A nanobody against an Fe2OG dioxygenase domain protein

The starting design was a nanobody that lay against an Fe2OG dioxygenase domain-containing protein from Oceanospirillaceae, mainly through its CDR3 loop. Every structure here was predicted, and each reported effect rests on a computed rating of the interface rather than a measurement.

Target sequence: MTDSLLTKEQIQPPDYWLKNDFIAEHDAHAFFTQLLTQLPWRQDKIKMFGKEVEIPRLQVFMGDSGVEYTYSNLTLNTHPWHPTVLEIRNRIQALTGSTFNAALLNYYRNGQDSMGWHQDNEPELGDAPIIASVSLGASRPFMLRHLTDKQRKEQLILNNGSLLWMGPKLQAQWQHSLPKRPTSQSARINLTFRQVLTQKT

Starting nanobody: EVQLVESGGGLVQPGGSLRLSCTASGMDGFNIIMGWYRQAPGNQRELAATIVRNKKIYYADSVKGRFTISRDKNTVYLQMNSLKPEDTAVYYCHLDLTFFRIANLDYWGQGTQVTVSS

Predicted complex (target, then binder):
Amino acid sequence: MTDSLLTKEQIQPPDYWLKNDFIAEHDAHAFFTQLLTQLPWRQDKIKMFGKEVEIPRLQVFMGDSGVEYTYSNLTLNTHPWHPTVLEIRNRIQALTGSTFNAALLNYYRNGQDSMGWHQDNEPELGDAPIIASVSLGASRPFMLRHLTDKQRKEQLILNNGSLLWMGPKLQAQWQHSLPKRPTSQSARINLTFRQVLTQKT
Amino acid sequence: EVQLVESGGGLVQPGGSLRLSCTASGMDGFNIIMGWYRQAPGNQRELAATIVRNKKIYYADSVKGRFTISRDKNTVYLQMNSLKPEDTAVYYCHLDLTFFRIANLDYWGQGTQVTVSS
Repeated sequence: MTDSLLTKEQIQPPDYWLKNDFIAEHDAHAFFTQLLTQLPWRQDKIKMFGKEVEIPRLQVFMGDSGVEYTYSNLTLNTHPWHPTVLEIRNRIQALTGSTFNAALLNYYRNGQDSMGWHQDNEPELGDAPIIASVSLGASRPFMLRHLTDKQRKEQLILNNGSLLWMGPKLQAQWQHSLPKRPTSQSARINLTFRQVLTQKT
Repeated sequence: EVQLVESGGGLVQPGGSLRLSCTASGMDGFNIIMGWYRQAPGNQRELAATIVRNKKIYYADSVKGRFTISRDKNTVYLQMNSLKPEDTAVYYCHLDLTFFRIANLDYWGQGTQVTVSS
């Protein structure tokens, strides 16, 4: 049960809404510069087949007190909210009615940085999560493919200042990726907001 | 260095049963996608069954209620009951390594033939 303000006409198959003018260009540029220079970006390592491998991007995770998140067997440090990230979250929540208590931020230094095919399906997100993604900086292609019918693919272009809202059906039935774009020399910051289930014992 | 070792195919009569197995060697992990796809002559490869990281299971409509997929660590099983001639196909084990988000690779077994004929 989501408190969505989005209409069925706004949500496109398979289950997303892309708003290209979510953040005005000059604000998006200012936000990009603030986040690029003020966040403690790290290029984390994951263990793959017994070897440590650097992820092809930098990242920062932030959220409410007590929120923890693990993906690809990497448990992330939870930083306090940055004011700019909170402003963006508040705009998303007001526009969509969706609520979020965490954000994973990704910094793609240039077109050689990427994110491989995946679902946002970690247990701490629950069964059918809603994910909101805001893009700052360089435009990048964003790919969707159906989980079990691999020939079904879609491409979106994520421009500076855009919002991509991904619904629960998309996360259940589709994978997404940010492929390399070798001709791109410019940086992109992506903010992916999520609701992390908090567990207290 | 990942290898998929399949077994369990063969010839059965309509109404019979078979159990396929596939072991992914060269890796450890319970947070992967494993499953079975099938390809009949003249058709595209299509899903039979798959298990996703959080134990979400997907079946093709054509096998629902007759096939059961299960996984024990790095081994996936497909129990095929009430087999029909339409189930005749090469069955491929599938491994999806999207868990790592830095590799864009699907792995496929060599395929095992299942033939259902009277």

Residues are numbered sequentially along each chain, not by an antibody scheme. The binder's Leu97, Phe100 and Ile102 covered a hydrophobic patch formed by the target's Ile46, Met48, Phe49 and Val53, while its Arg101 reached the target loop around His118. Binder Asp96 and Asp106 paired with target Lys150 and Arg145, and binder Tyr37, Leu47 and Tyr58 gathered around target Thr148. This design was the first reference, the running best against which a mutant was judged.

Arg53→Lys, in CDR2, had a neutral predicted effect and was not kept. Arginine had only grazed the target's Asn121, Glu122 and Pro123. Lysine preserved the positive charge and hydrogen-bonded to Asn121, but this peripheral bond apparently added little.

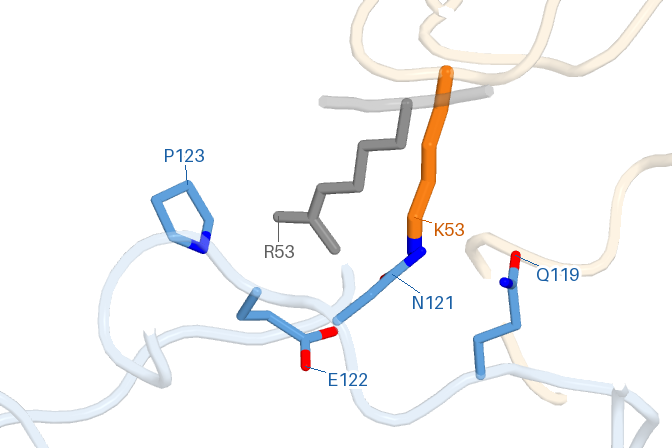
Arg53→Lys near target Asn121, Glu122 and Pro123, with the old side chain gray, the new one orange and target residues blue. Each close-up shows one of several predicted models, with close polar atoms joined by dashes; the text counts only contacts that most of the models share.

Phe100→Pro, in CDR3, was expected to hurt badly. Phenylalanine had rested on the target's Ile46, Met48 and Phe49, whereas the mutant could not be placed reliably. Proline restricts the backbone and lacks an amide hydrogen, so it may have distorted the loop as well as removing that packing.

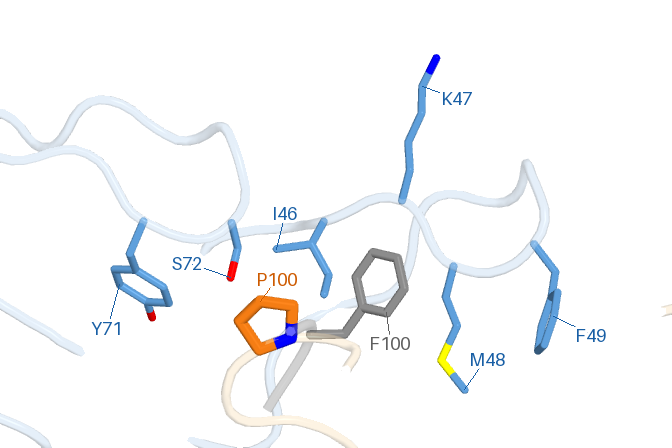
Phe100→Pro with target Ile46, Met48 and Phe49.

For Thr98→Gln, also in CDR3, the predicted effect was positive. Threonine had simply leaned on the target's Trp117. Glutamine lay against His118 and Gln119 and hydrogen-bonded to Gln175 and to both the backbone and side chain of Gln119. Its longer reach and its amide, both a donor and an acceptor, seemed to suit this polar site. This mutant became the reference.

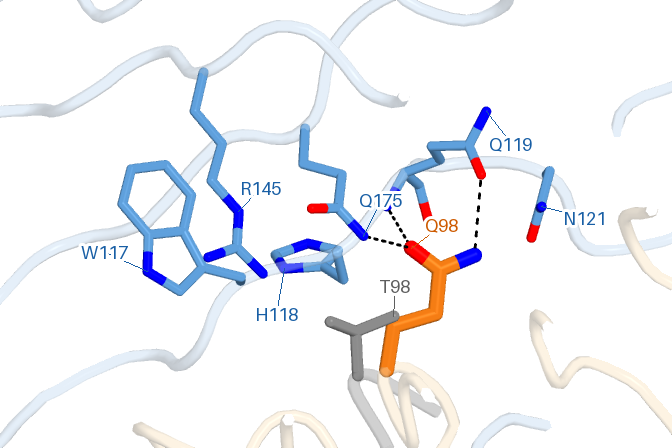
Thr98→Gln with target Trp117, His118, Gln119 and Gln175.

Tyr107→Glu, at the end of CDR3, was expected to hurt. Neither side chain touched the target consistently. Elsewhere, the binder gained contacts with Met48 and Phe49, but its Gln98 lost bonds to Gln175 and the Gln119 backbone, and its Asp96 lost a salt bridge to Arg145. The harm was probably indirect.

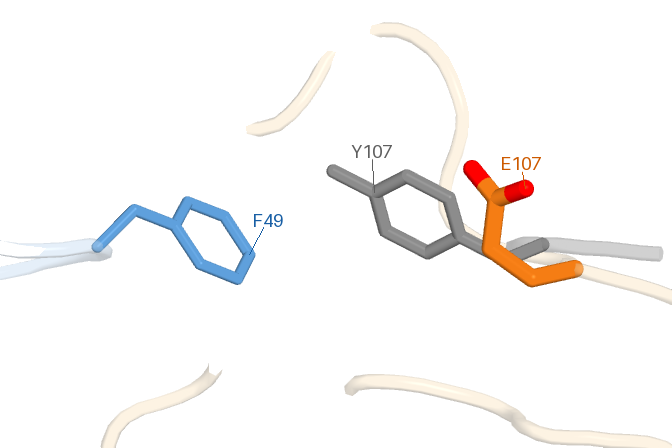
Tyr107→Glu with target Phe49.

Arg101→Asn, in CDR3, made no appreciable predicted difference and was set aside. Arginine had packed against the target's Tyr71, Met115 and His118, bonded to the Gly116 backbone and formed salt bridges with Asp120 and Glu122, but it also sat near the positive Arg194. Asparagine instead hydrogen-bonded to Arg57 and Tyr71, while binder Arg53 picked up Glu122. The new bonds and relief from repulsion may have offset the losses.

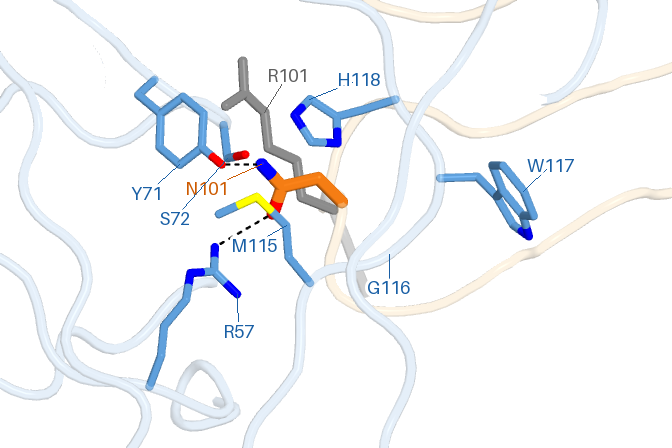
Arg101→Asn with target Arg57, Tyr71, Met115, Gly116 and His118.

Gly26→Ala in CDR1, combined with Phe100→Leu and Asp106→Tyr in CDR3, had a strongly negative predicted effect. No dependable pose emerged. Gly26 had made no lasting contact, Phe100 had covered the target's Ile46 and Met48, and Asp106 had paired with Arg145, a salt bridge that tyrosine cannot form. The damage could not be assigned to any one mutation.

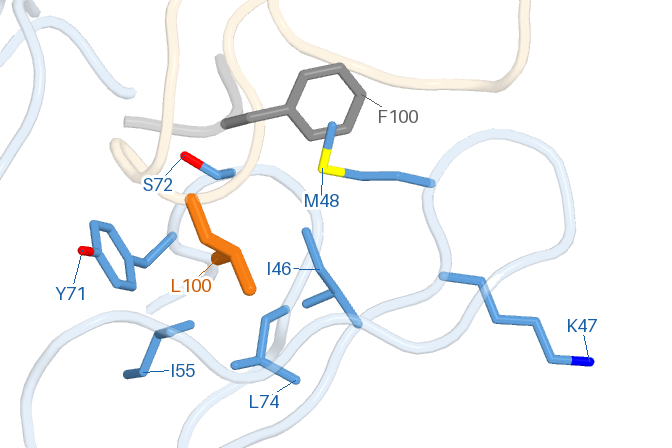
Phe100→Leu with target Ile46, Met48 and Ile55.

Tyr58→Phe, in CDR2, was expected neither to help nor to hurt, and the reference stood. The ring still lay on the target's Leu147 and Thr148, and only the hydrogen bond to the Ala172 backbone disappeared. The hydroxyl therefore looked dispensable.

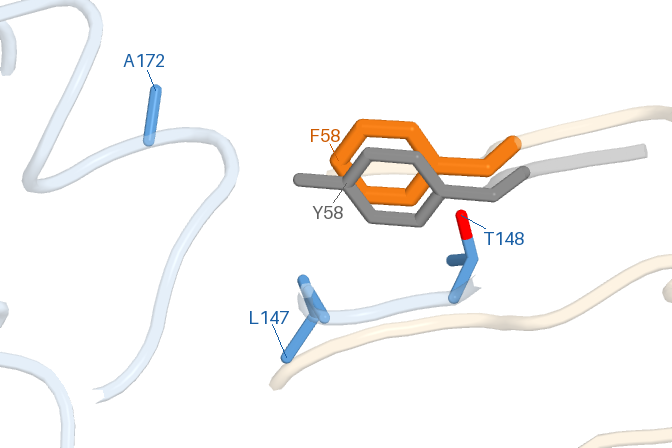
Tyr58→Phe with target Leu147, Thr148 and Ala172.

With Tyr107→Ser, the predicted effect was negative. Like tyrosine, serine stayed clear of the target, so the contacts offered no explanation. Since both a charged and a neutral replacement fared worse, the ring may have supported the nanobody's own CDR3 conformation.

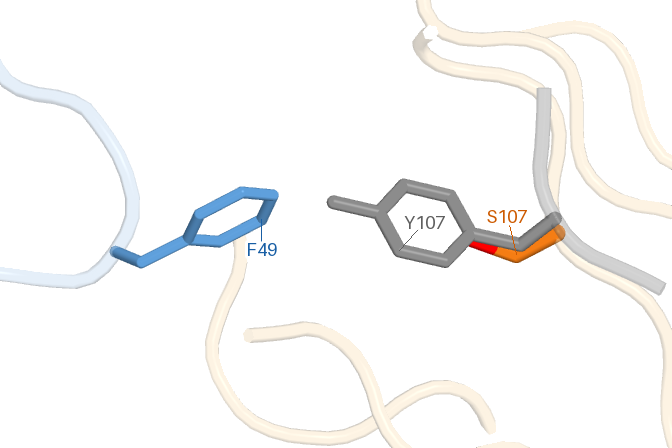
Tyr107→Ser with target Phe49.

Gly26→Trp in CDR1, with Arg53→Lys and Tyr58→Thr in CDR2, was expected to hurt greatly. Tryptophan reached the target's Phe49, but position 53 lost its hold on Asn121, and position 58 no longer met Leu147, Thr148 or Ala172. CDR3 also lost contacts with Tyr71, Ser72 and Asn73. The new aromatic contact apparently did not compensate, though no single culprit could be identified.

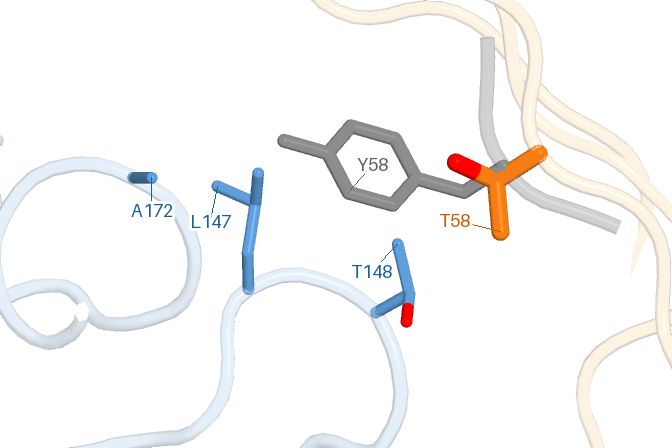
Tyr58→Thr with target Leu147, Thr148 and Ala172.

Three CDR3 mutations, Phe100→Glu, Arg101→His and Ala103→His, together left the prediction about level and were not adopted. The loop nevertheless rearranged. Glu100 left the hydrophobic patch for Arg101's former site, packing on the target's Tyr71 and His118 and bonding to Tyr71, Ser72 and the Gly116 backbone. His101 lay against Ile46, Ile55 and Pro56 and bonded to Arg57 and Ser72. His103 bonded to the Met115 backbone, where alanine had only brushed Gly116. Positions 100 and 101 had roughly traded places, showing that Phe100 was replaceable when its neighbors changed too.

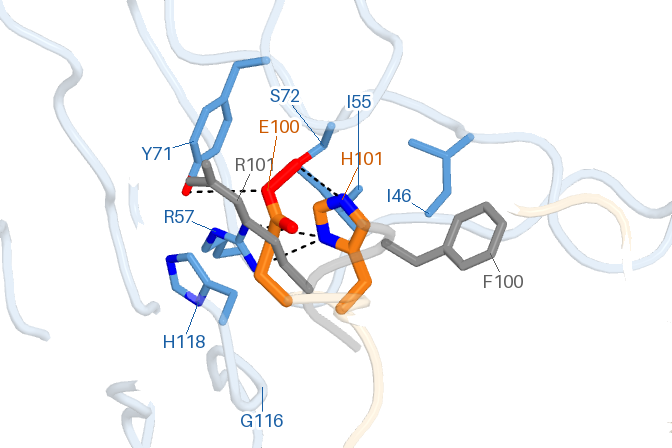
Arg101→His and Phe100→Glu with target Ile46, Ile55, Arg57, Tyr71, Gly116 and His118.

The predicted effect of Lys56→Pro, in CDR2, was severely negative. Lysine had hardly touched the target's Asp127, yet the mutant had no trustworthy pose. Losing so faint a contact seemed an unlikely cause, and proline more plausibly disturbed the CDR2 backbone.

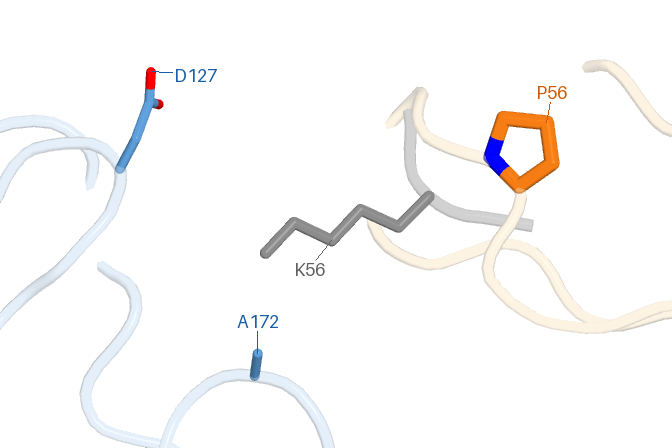
Lys56→Pro with target Asp127 and Ala172.

Gln98→Tyr, in CDR3, was expected to hurt. The ring kept contact with the target's His118 but made none of glutamine's hydrogen bonds to Gln119 and Gln175. Binder Phe99 also let go of Ser72, and Asp96 of Arg145, although CDR1 gained contacts. As with threonine, packing alone seemed a poor substitute for a well-placed amide.

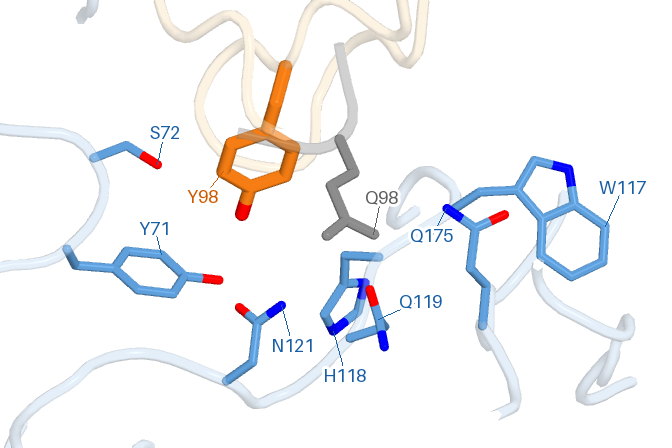
Gln98→Tyr with target His118, Gln119 and Gln175.

Tyr58→Ile in CDR2, together with Phe100→Thr and Arg101→Asn in CDR3, was expected to help, and this mutant became the reference. The pose shifted. Thr100 moved from the hydrophobic patch into the site Arg101 had occupied, packing on the target's Tyr71, Met115 and His118 and bonding to Arg57 and the Gly116 backbone. Asn101 settled against Ile46, Met48, Ile55 and Pro56 and bonded to the Glu54 backbone. Ile58 only skimmed Leu147 and Thr148, and binder Phe99 exchanged Ser72 and Asn73 for Met48. A small, uncharged polar residue may have fitted better than arginine near the target's Arg57 and Arg194. Still, Arg101→Asn alone had been neutral, and the credit belonged to the combination.

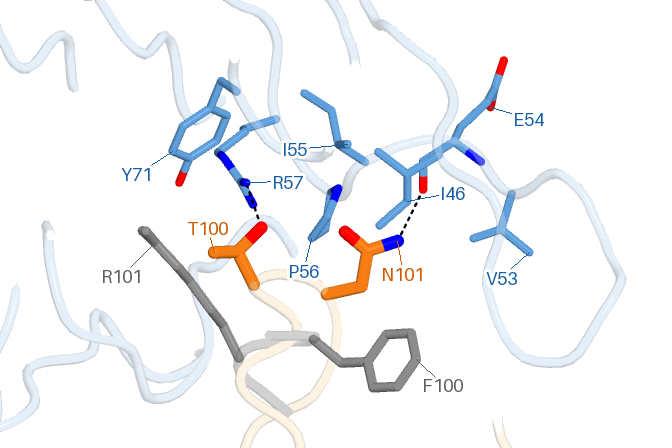
Arg101→Asn and Phe100→Thr, with the old binder laid onto the new pose, near target Ile46, Glu54, Ile55, Arg57 and Tyr71.

Phe99→Ser, in CDR3, had a positive predicted effect and was carried forward as the reference. Phenylalanine had packed on the target's Met48 and Phe49. Serine gave this up and formed a backbone-to-backbone hydrogen bond with Trp117, while binder Ala103 lost its own bond to that residue. Because the new bond used only main-chain atoms, the likely benefit was a smaller side chain letting the loop settle against the target.

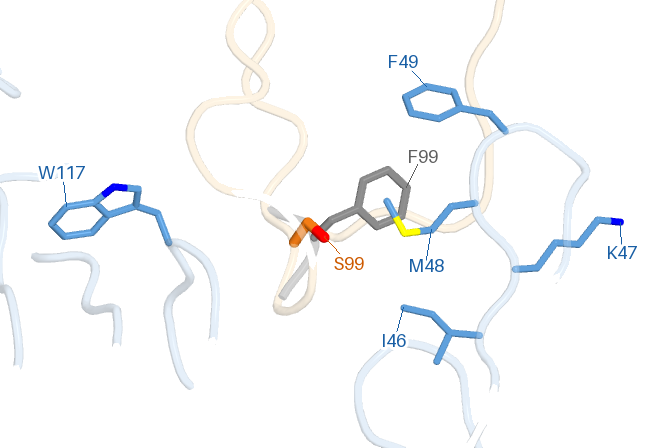
Phe99→Ser with target Met48, Phe49 and Trp117.

Thr100→Val, in CDR3, was expected to hurt and was not kept. Valine has nearly threonine's shape and retained both the packing and the backbone bonds. Without a hydroxyl, however, it lost the side-chain hydrogen bonds that threonine by then made to the target's Arg57 and Ser72. Neighboring Asn101 gained a bond to Arg57 but released Met48 and Glu54. The comparison suggested that this site rewarded polarity as well as fit.

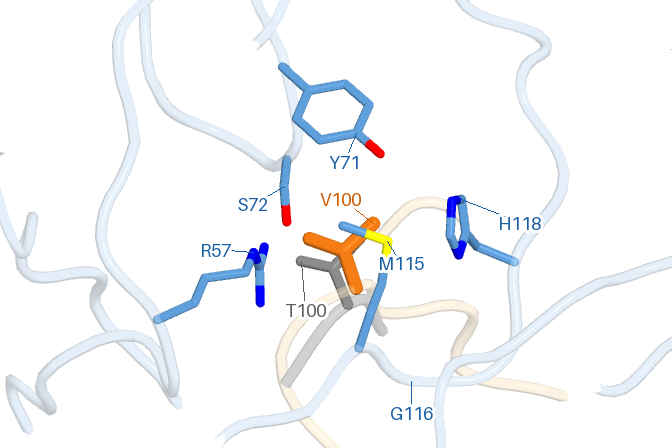
Thr100→Val with target Arg57, Tyr71, Ser72 and His118.

The best design overall carried Tyr58→Ile, Thr98→Gln, Phe99→Ser, Phe100→Thr and Arg101→Asn. It had a confidently modelled interface, and its predicted improvement over the start was large.

Final nanobody: EVQLVESGGGLVQPGGSLRLSCTASGMDGFNIIMGWYRQAPGNQRELAATIVRNKKIIYADSVKGRFTISRDKNTVYLQMNSLKPEDTAVYYCHLDLQSTNIANLDYWGQGTQVTVSS

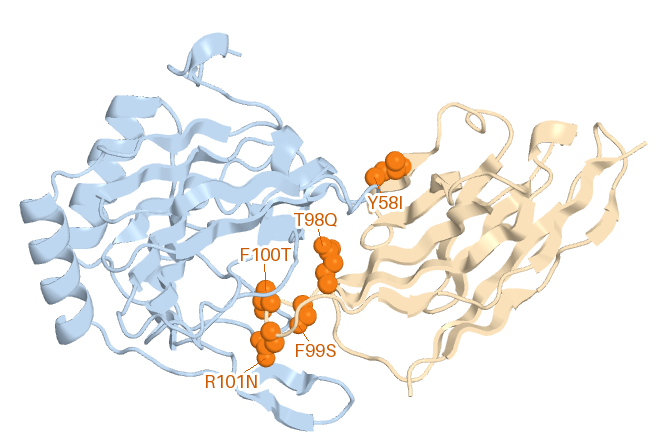
The whole final complex, with the target pale blue, the binder pale orange and side chains that differ from the start as orange spheres.

For this target, the predictions favored a CDR3 whose binder positions 98 to 101 carried polar, uncharged side chains. Position 98 did best with an amide reaching the target's Gln119 and Gln175, and position 99 with a small residue whose backbone paired with Trp117. Position 100 preferred a compact hydroxyl-bearing residue beside Arg57, Ser72 and Tyr71, accompanied by Asn101 against Ile46 and Ile55. Around this core, binder Phe30, Leu97 and Ile102 covered the target's Met48 and Phe49, while Asp96 and Asp106 paired with Lys150, although these roles were not tested singly. The predictions argued against proline at binder positions 56 and 100, tyrosine at 98, removing the hydroxyl from Thr100, and trading Tyr107 for glutamate or serine, even though it made no steady contact with the target.